A binder for this site on a Band 7 domain-containing protein must cover a largely helical surface on which leucine, isoleucine and tryptophan side chains lie among polar and charged groups. The chemical problem is to bury the former without depriving the latter of hydrogen-bonding partners.

Target sequence: MAITIPNSLVLTKDSVTVSVDAVVYYRVSNATVSIANVENAHHSTRLLAQTTLRNIMGQRPLHEILSERESISQHMKALLDEATDSWGINVERVEM

The starting design, an 82-residue helical minibinder: SREEIKAELARLAGSAREYRELIGFVSRPARAYDRLEKELIRRGASRAEIRRARRYRRINERLVRTLKGELAEVERLMAALR

Structure prediction before any mutation:
């Protein structure tokens, strides 16, 4: 499954406003369905991805965002996957 | 300018709404895993089952705390612009 995070205006650590797109690829796991409602988990994963992207971008100066896209994507993937695992969602990849 | 301040307040209000929605959602699994952990301990379930429920509880509780901190910062910025 894929979630597109549309052109989000975010403020970098060095106070530059940038527009960032991201795509989050994830899969639903049946192992934890009894705790989380799958429909609500999709919506909440989208919201978490949006807020996580804004937070990660705000911790970095613009030049790091431009030069280290893959590292940032892996960091975002790890943060999202850790959080969403208990909701029955496994985040597989983040593309910026 | 007054127009720029108004636009920023609207953007911050949008962010605050998103944080509140997410806090509400994440609070549910935090409570659910808290109840599960307690029940598993009461029943004498395996250490592995108890540790898994505890880990999931802690992850969700930490996320709630982080989101509440981020919401509080948004609310502080909004107050400063008024």
């Amino acid at each position: 499954m894929a979630i597109t995070i549309p052109n989000s205006l975010v403020l970098t650590k060095d106070s530059v406003t940038v527009s960032v797109d991201a795509v989050v690829y994830y899969r639903v796991s049946n192992a934890t369905v009894s705790i989380a409602n799958v429909e609500n988990a999709h919506h909440s994963t989208r919201l978490l991805a949006q807020t996580t992207l804004r937070n990660i971008m705000g911790q970095r100066p613009l030049h790091e965002i431009l030069s280290e896209r893959e590292s940032i994507s892996q960091h975002m993937k790890a943060l999202l996957d850790e959080a969403t695992d208990s909701w029955g969602i496994n985040v597989e990849r983040v593309e910026m | 300018s007054r127009e720029e301040i108004k636009a920023e307040l609207a953007r911050l209000a949008g962010s605050a709404r998103e944080y509140r929605e997410l806090i509400g959602f994440v609070s549910r699994p935090a409570r659910a895993y808290d109840r599960l952990e307690k029940e598993l301990i009461r029943r004498g379930a395996s250490r592995a089952e108890i540790r898994r429920a505890r880990r999931y509880r802690r992850i969700n509780e930490r996320l709630v705390r982080t989101l509440k901190g981020e919401l509080a910062e948004v609310e502080r910025l909004m107050a400063a612009l008024r």

All structures and binding outcomes here are computed, and none is measured. Each design is made from, and compared with, the best so far, called the incumbent. Changes always refer to binder residues.

With Tyr56His, in the third helix, predicted affinity falls. The tyrosine hydrogen-bonds to target Asp85 and rests against both Asp85 and Ser86, whereas the shorter histidine reaches only Ser86. The lost Asp85 contact may account for the cost in this background.

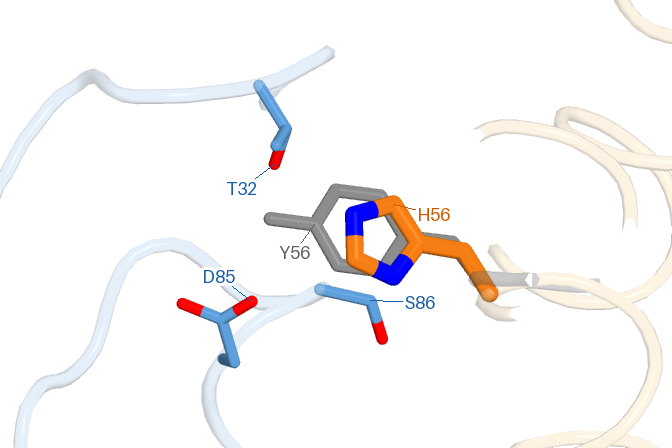
Tyr56His near target Thr32, Asp85 and Ser86, with the old side chain gray, the new one orange and target residues blue. The close-ups each come from a single predicted structure, whose polar contacts are dashed; a bond that most other predictions lack is treated as absent in the text.

Gly14Leu, in the loop before the second helix, increases predicted affinity. Glycine makes no persistent contact, but leucine lies against target Leu47, Gln50 and Thr51, and binder Ala13 now meets target Gln50, Thr51 and Arg54. Burying this partly nonpolar stretch of helix apparently outweighs the loss of binder Glu18's salt bridge to Arg54 and binder Glu21's contact with Leu47. This design becomes the incumbent.

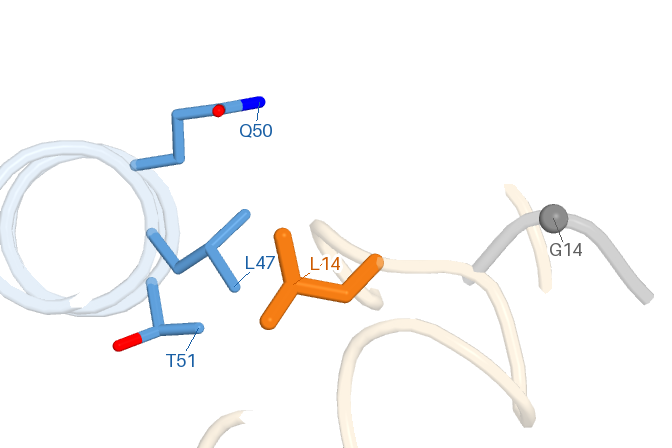
Gly14Leu with target Leu47, Gln50 and Thr51, the old binder superposed on the new pose.

Computed binding goes down with Leu12Met, in the same loop. Leucine only grazes target Arg54, and methionine has no lasting partner. Binder Ala13 leaves the target while the Glu18 salt bridge returns, so the effect may be indirect, although the contacts do not establish a cause.

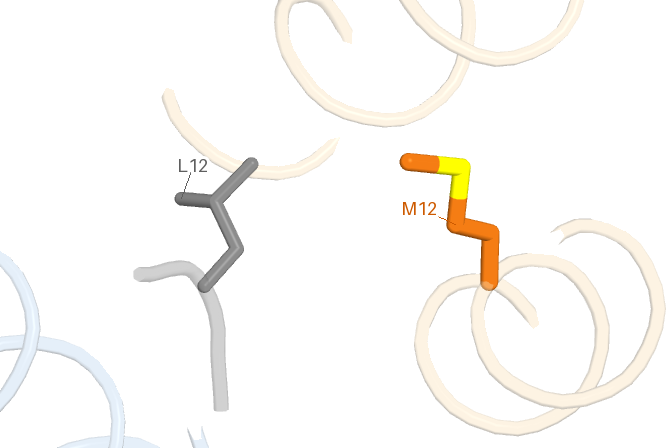
Leu12Met, the old binder superposed on the new pose, with no target residue near enough to draw.

The modelled interface improves with Pro29Tyr, in the second helix. Proline touches target Trp87 alone, while tyrosine spans Trp87 and the loop residue Ile35. Binder Phe25 also gains target Ala36, and binder Tyr33 gains target Thr32 and a hydrogen bond to the backbone of Val33. An aromatic ring plausibly suits the space between these hydrophobic side chains, and removing proline may also relax the helix. The new incumbent carries Leu14 and Tyr29.

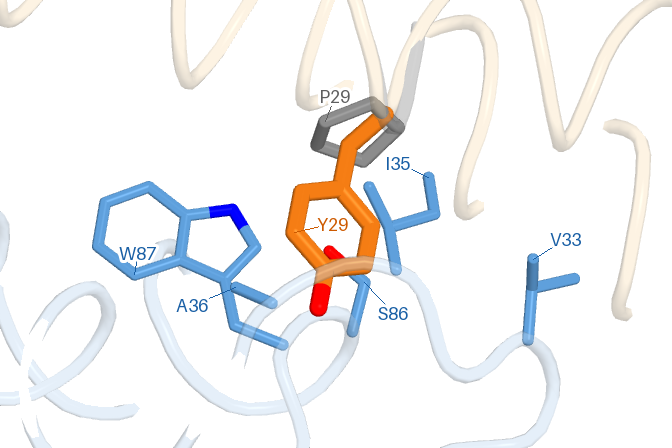
Pro29Tyr among target Val33, Ile35, Ala36, Ser86 and Trp87.

Tyr56His, made on this incumbent, is predicted to be harmless but brings no gain. Histidine again gives up target Asp85 and keeps Ser86. This time binder Tyr29 also settles against Ser86 and may compensate, so the value of the Asp85 hydrogen bond seems to depend on its surroundings. Tyr56 is retained.

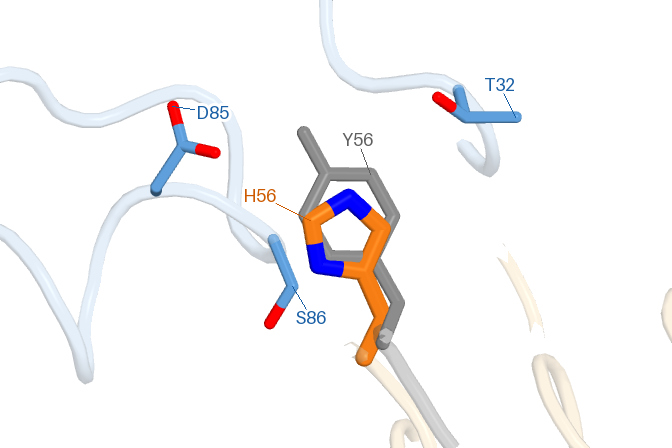
Tyr56His in the Tyr29 background, near target Thr32, Asp85 and Ser86.

Tyr33Ile leaves predicted affinity about the same. The second-helix tyrosine contacts target Thr32, Val33 and Ser86 and hydrogen-bonds to the backbone of the latter two, whereas isoleucine merely brushes these residues. Binder Tyr29 and Tyr56 pick up Val33 and Thr32, respectively, perhaps covering for the missing ring. The incumbent stands.

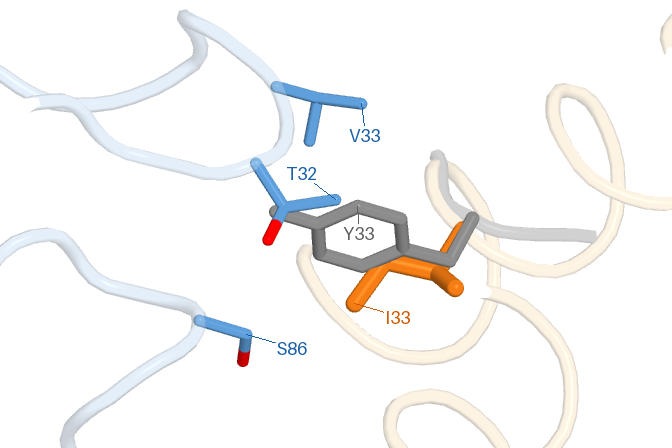
Tyr33Ile beside target Thr32, Val33 and Ser86.

Predicted affinity decreases with Glu70Leu, in the third helix. Glutamate hydrogen-bonds to target Asn55, which leucine hardly reaches. The binder repositions, with its Arg11 leaving target Leu11 and its Ala13 leaving target Thr51 and Arg54. A purely nonpolar side chain is probably a poor neighbour for the asparagine amide.

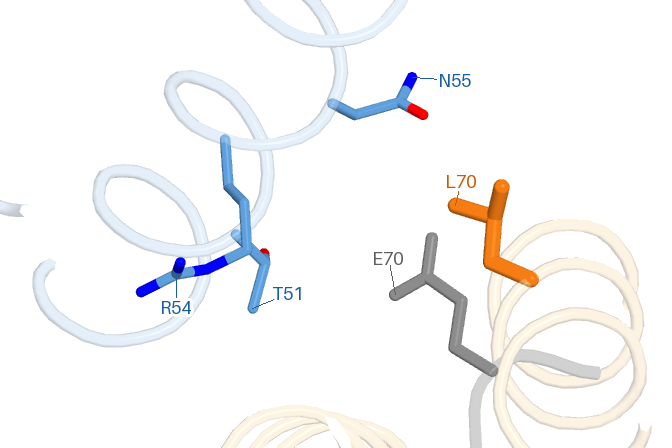
Glu70Leu near target Thr51, Arg54 and Asn55.

Ile59Val has no appreciable effect on computed binding and is not adopted. Both side chains sit on the third helix at the margin of target Glu82 and Ala83, so the removed methyl group presumably buries little.

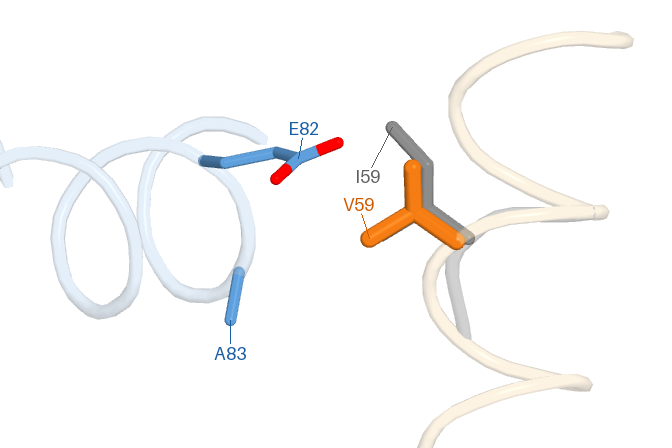
Ile59Val opposite target Glu82 and Ala83.

With Leu12Tyr, predicted affinity holds steady. Tyrosine skims target Arg54 much as leucine does, and binder Ala13 adds a contact with target Gln50. The larger ring finds no new surface to cover from this loop position, and Leu12 stays.

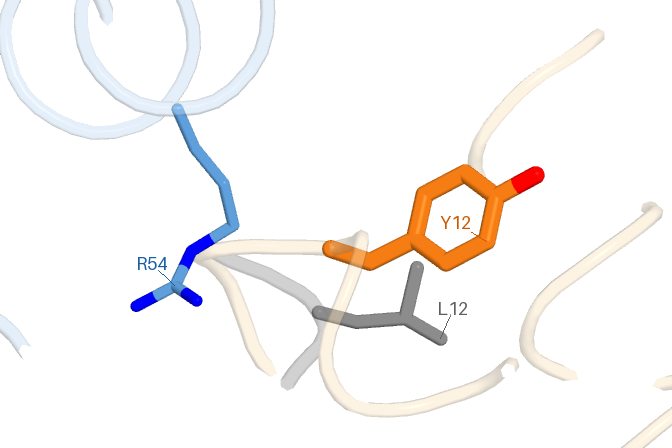
Leu12Tyr near target Arg54.

Arg55His, in the third helix, is predicted to be neutral. Arginine approaches target Glu82 and Asp85 only loosely, and histidine engages neither. Binder Ala13 gains a backbone hydrogen bond to target Gln50 and binder Ile59 meets Glu82, without net benefit.

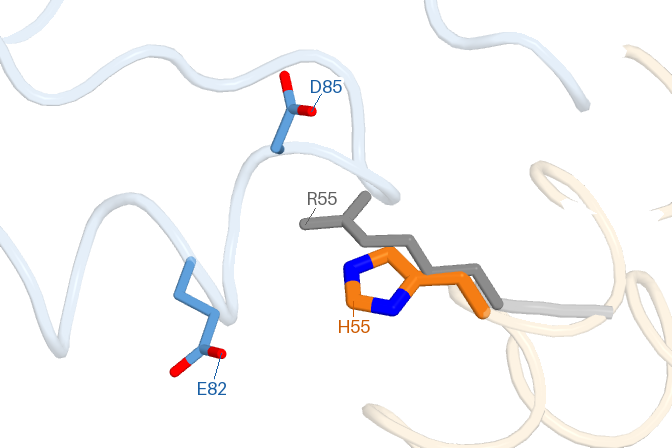
Arg55His opposite target Glu82 and Asp85.

The modelled interface is essentially unchanged by Arg55Lys. Lysine preserves the positive charge but forms no stable contact with the target. Together with the histidine result, this suggests that binder Arg55 contributes little despite the nearby carboxylates. Neither replacement is kept.

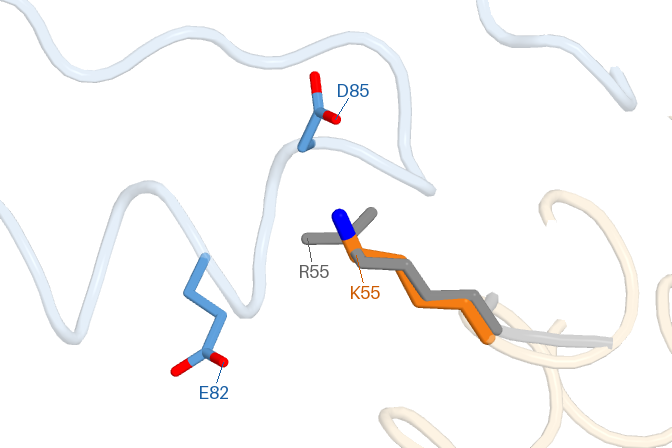
Arg55Lys opposite target Glu82 and Asp85.

Tyr33Arg is predicted to be harmful. Arginine preserves the hydrogen bond to the backbone of target Ser86 but loses the close fit with Thr32, Val33 and Ser86 and the bond to Val33. Since isoleucine is tolerated with no such bonds, the likelier problem is a flexible, charged side chain beside an uncharged, partly hydrophobic loop.

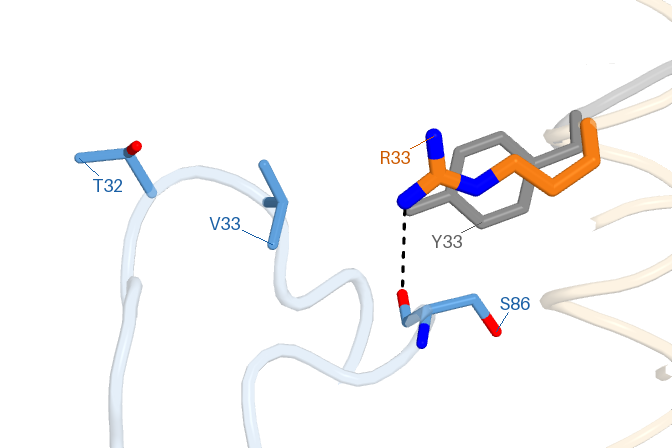
Tyr33Arg beside target Thr32, Val33 and Ser86.

Computed binding stays level with Arg11Leu, in the first helix. Arginine lies along target Leu11 and hydrogen-bonds to Thr17, both on strands, while the new leucine contacts target Leu9 instead. The binder moves, giving up its Ala13 contacts and the contact of its Leu14 with target Leu47, but regaining the salt bridge from its Glu18 to Arg54. The two arrangements appear comparable, and Arg11 remains.

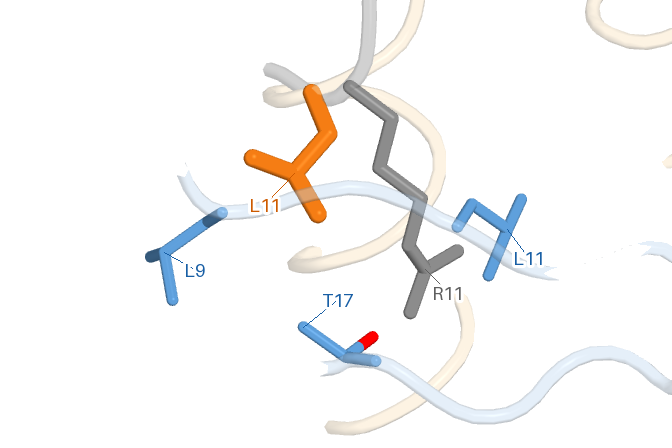
Arg11Leu against target Leu9, Leu11 and Thr17.

Predicted affinity falls sharply with Asn60Tyr, in the third helix. Asparagine hydrogen-bonds to target Ser86 and Trp87. Tyrosine bonds to both as well, adds a bond to the backbone of Ala83, and presses against Ala83 and Ser86. However, the binder is displaced, and its Arg11 and Ala13 lose contacts. The local contacts do not explain so large a penalty; the ring may be too bulky for a space that fits a small amide.

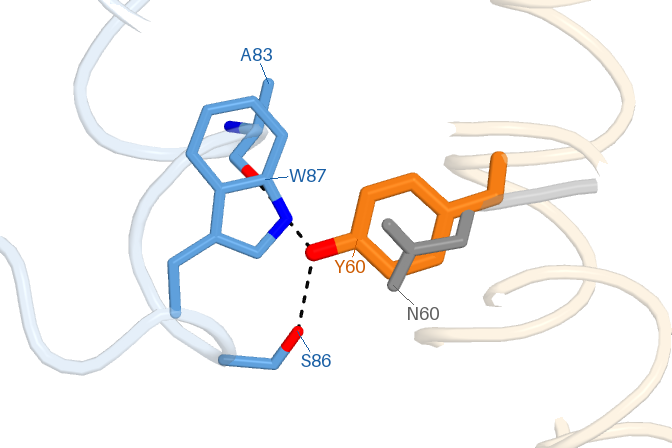
Asn60Tyr with target Ala83, Ser86 and Trp87.

With Tyr29Ser, the modelled interface deteriorates. Serine loses target Ile35 and is left only marginally in touch with Ser86 and Trp87. Binder Tyr33 takes up Ile35, but binder Arg11 and Ala13 lose contacts. Serine has a hydroxyl and, like tyrosine, avoids proline's backbone constraint, so the advantage of Tyr29 probably comes from its ring.

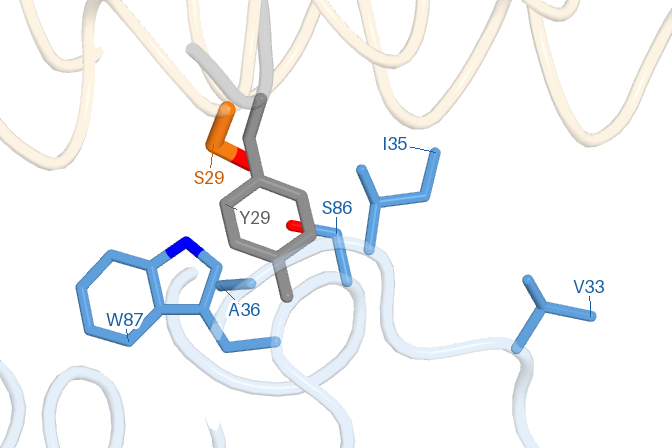
Tyr29Ser among target Val33, Ile35, Ala36, Ser86 and Trp87.

Glu70Gln makes little difference to predicted affinity. Glutamine rests against target Asn55 without glutamate's hydrogen bond. The binder shifts, its Ala13 leaving the target as its Glu18 pairs with Arg54. Neither the negative charge nor that hydrogen bond seems essential, and the incumbent is unchanged.

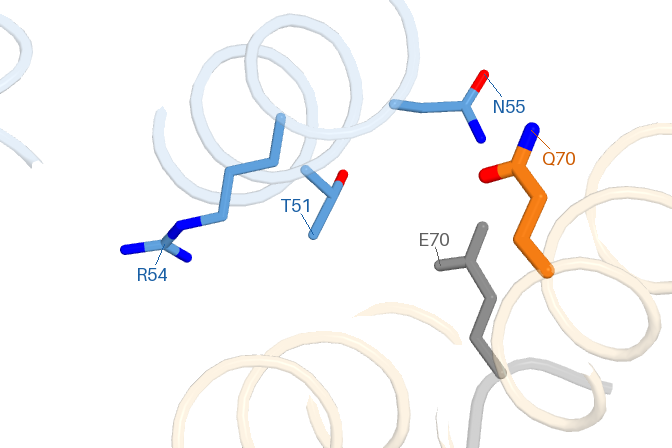
Glu70Gln near target Thr51, Arg54 and Asn55.

For Glu70His, computed binding is also about the same. Histidine stays against target Asn55 with no hydrogen bond, and the binder again trades its Ala13 contacts for the Glu18 salt bridge. Because Ala13 detaches here as it does with Glu70Leu, that loss alone cannot explain the leucine result. What the tolerated residues share is a polar group that stays in contact with Asn55.

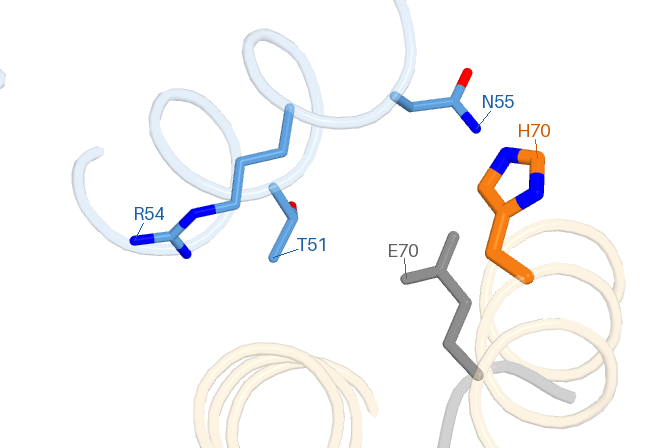
Glu70His near target Thr51, Arg54 and Asn55.

The best design overall is Gly14Leu + Pro29Tyr, with a confidently modelled interface and predicted affinity far above that of the start.

Final sequence: SREEIKAELARLALSAREYRELIGFVSRYARAYDRLEKELIRRGASRAEIRRARRYRRINERLVRTLKGELAEVERLMAALR

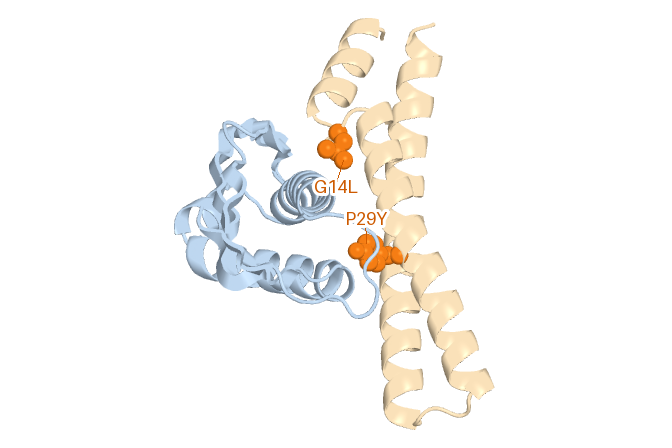
The final complex, with the target pale blue, the binder pale orange and the changed side chains, Leu14 and Tyr29, as orange spheres.

The predictions favor a binder that covers both hydrophobic regions of this site. A leucine at binder position 14 lies across target Leu47, Gln50 and Thr51, and a large aromatic residue at position 29 joins target Ile35 and Trp87. Binder Leu22, Phe25, Val26 and Leu63 supply nonpolar contacts around target Leu47, Leu48 and Trp87, although their individual contributions are untested.

Around these contacts, the predictions favor a compact asparagine at binder position 60, facing target Ser86 and Trp87, and a polar side chain at position 70, facing target Asn55. Position 33 accepts tyrosine or isoleucine, and tyrosine is the safer choice at 56. Positions 11, 55 and 59 tolerate the replacements tried, and 12 accepts tyrosine but not methionine. The changes to avoid are a small residue at 29, arginine at 33, leucine at 70 and, above all, a bulky ring at 60, where extra contacts come with much weaker predicted binding.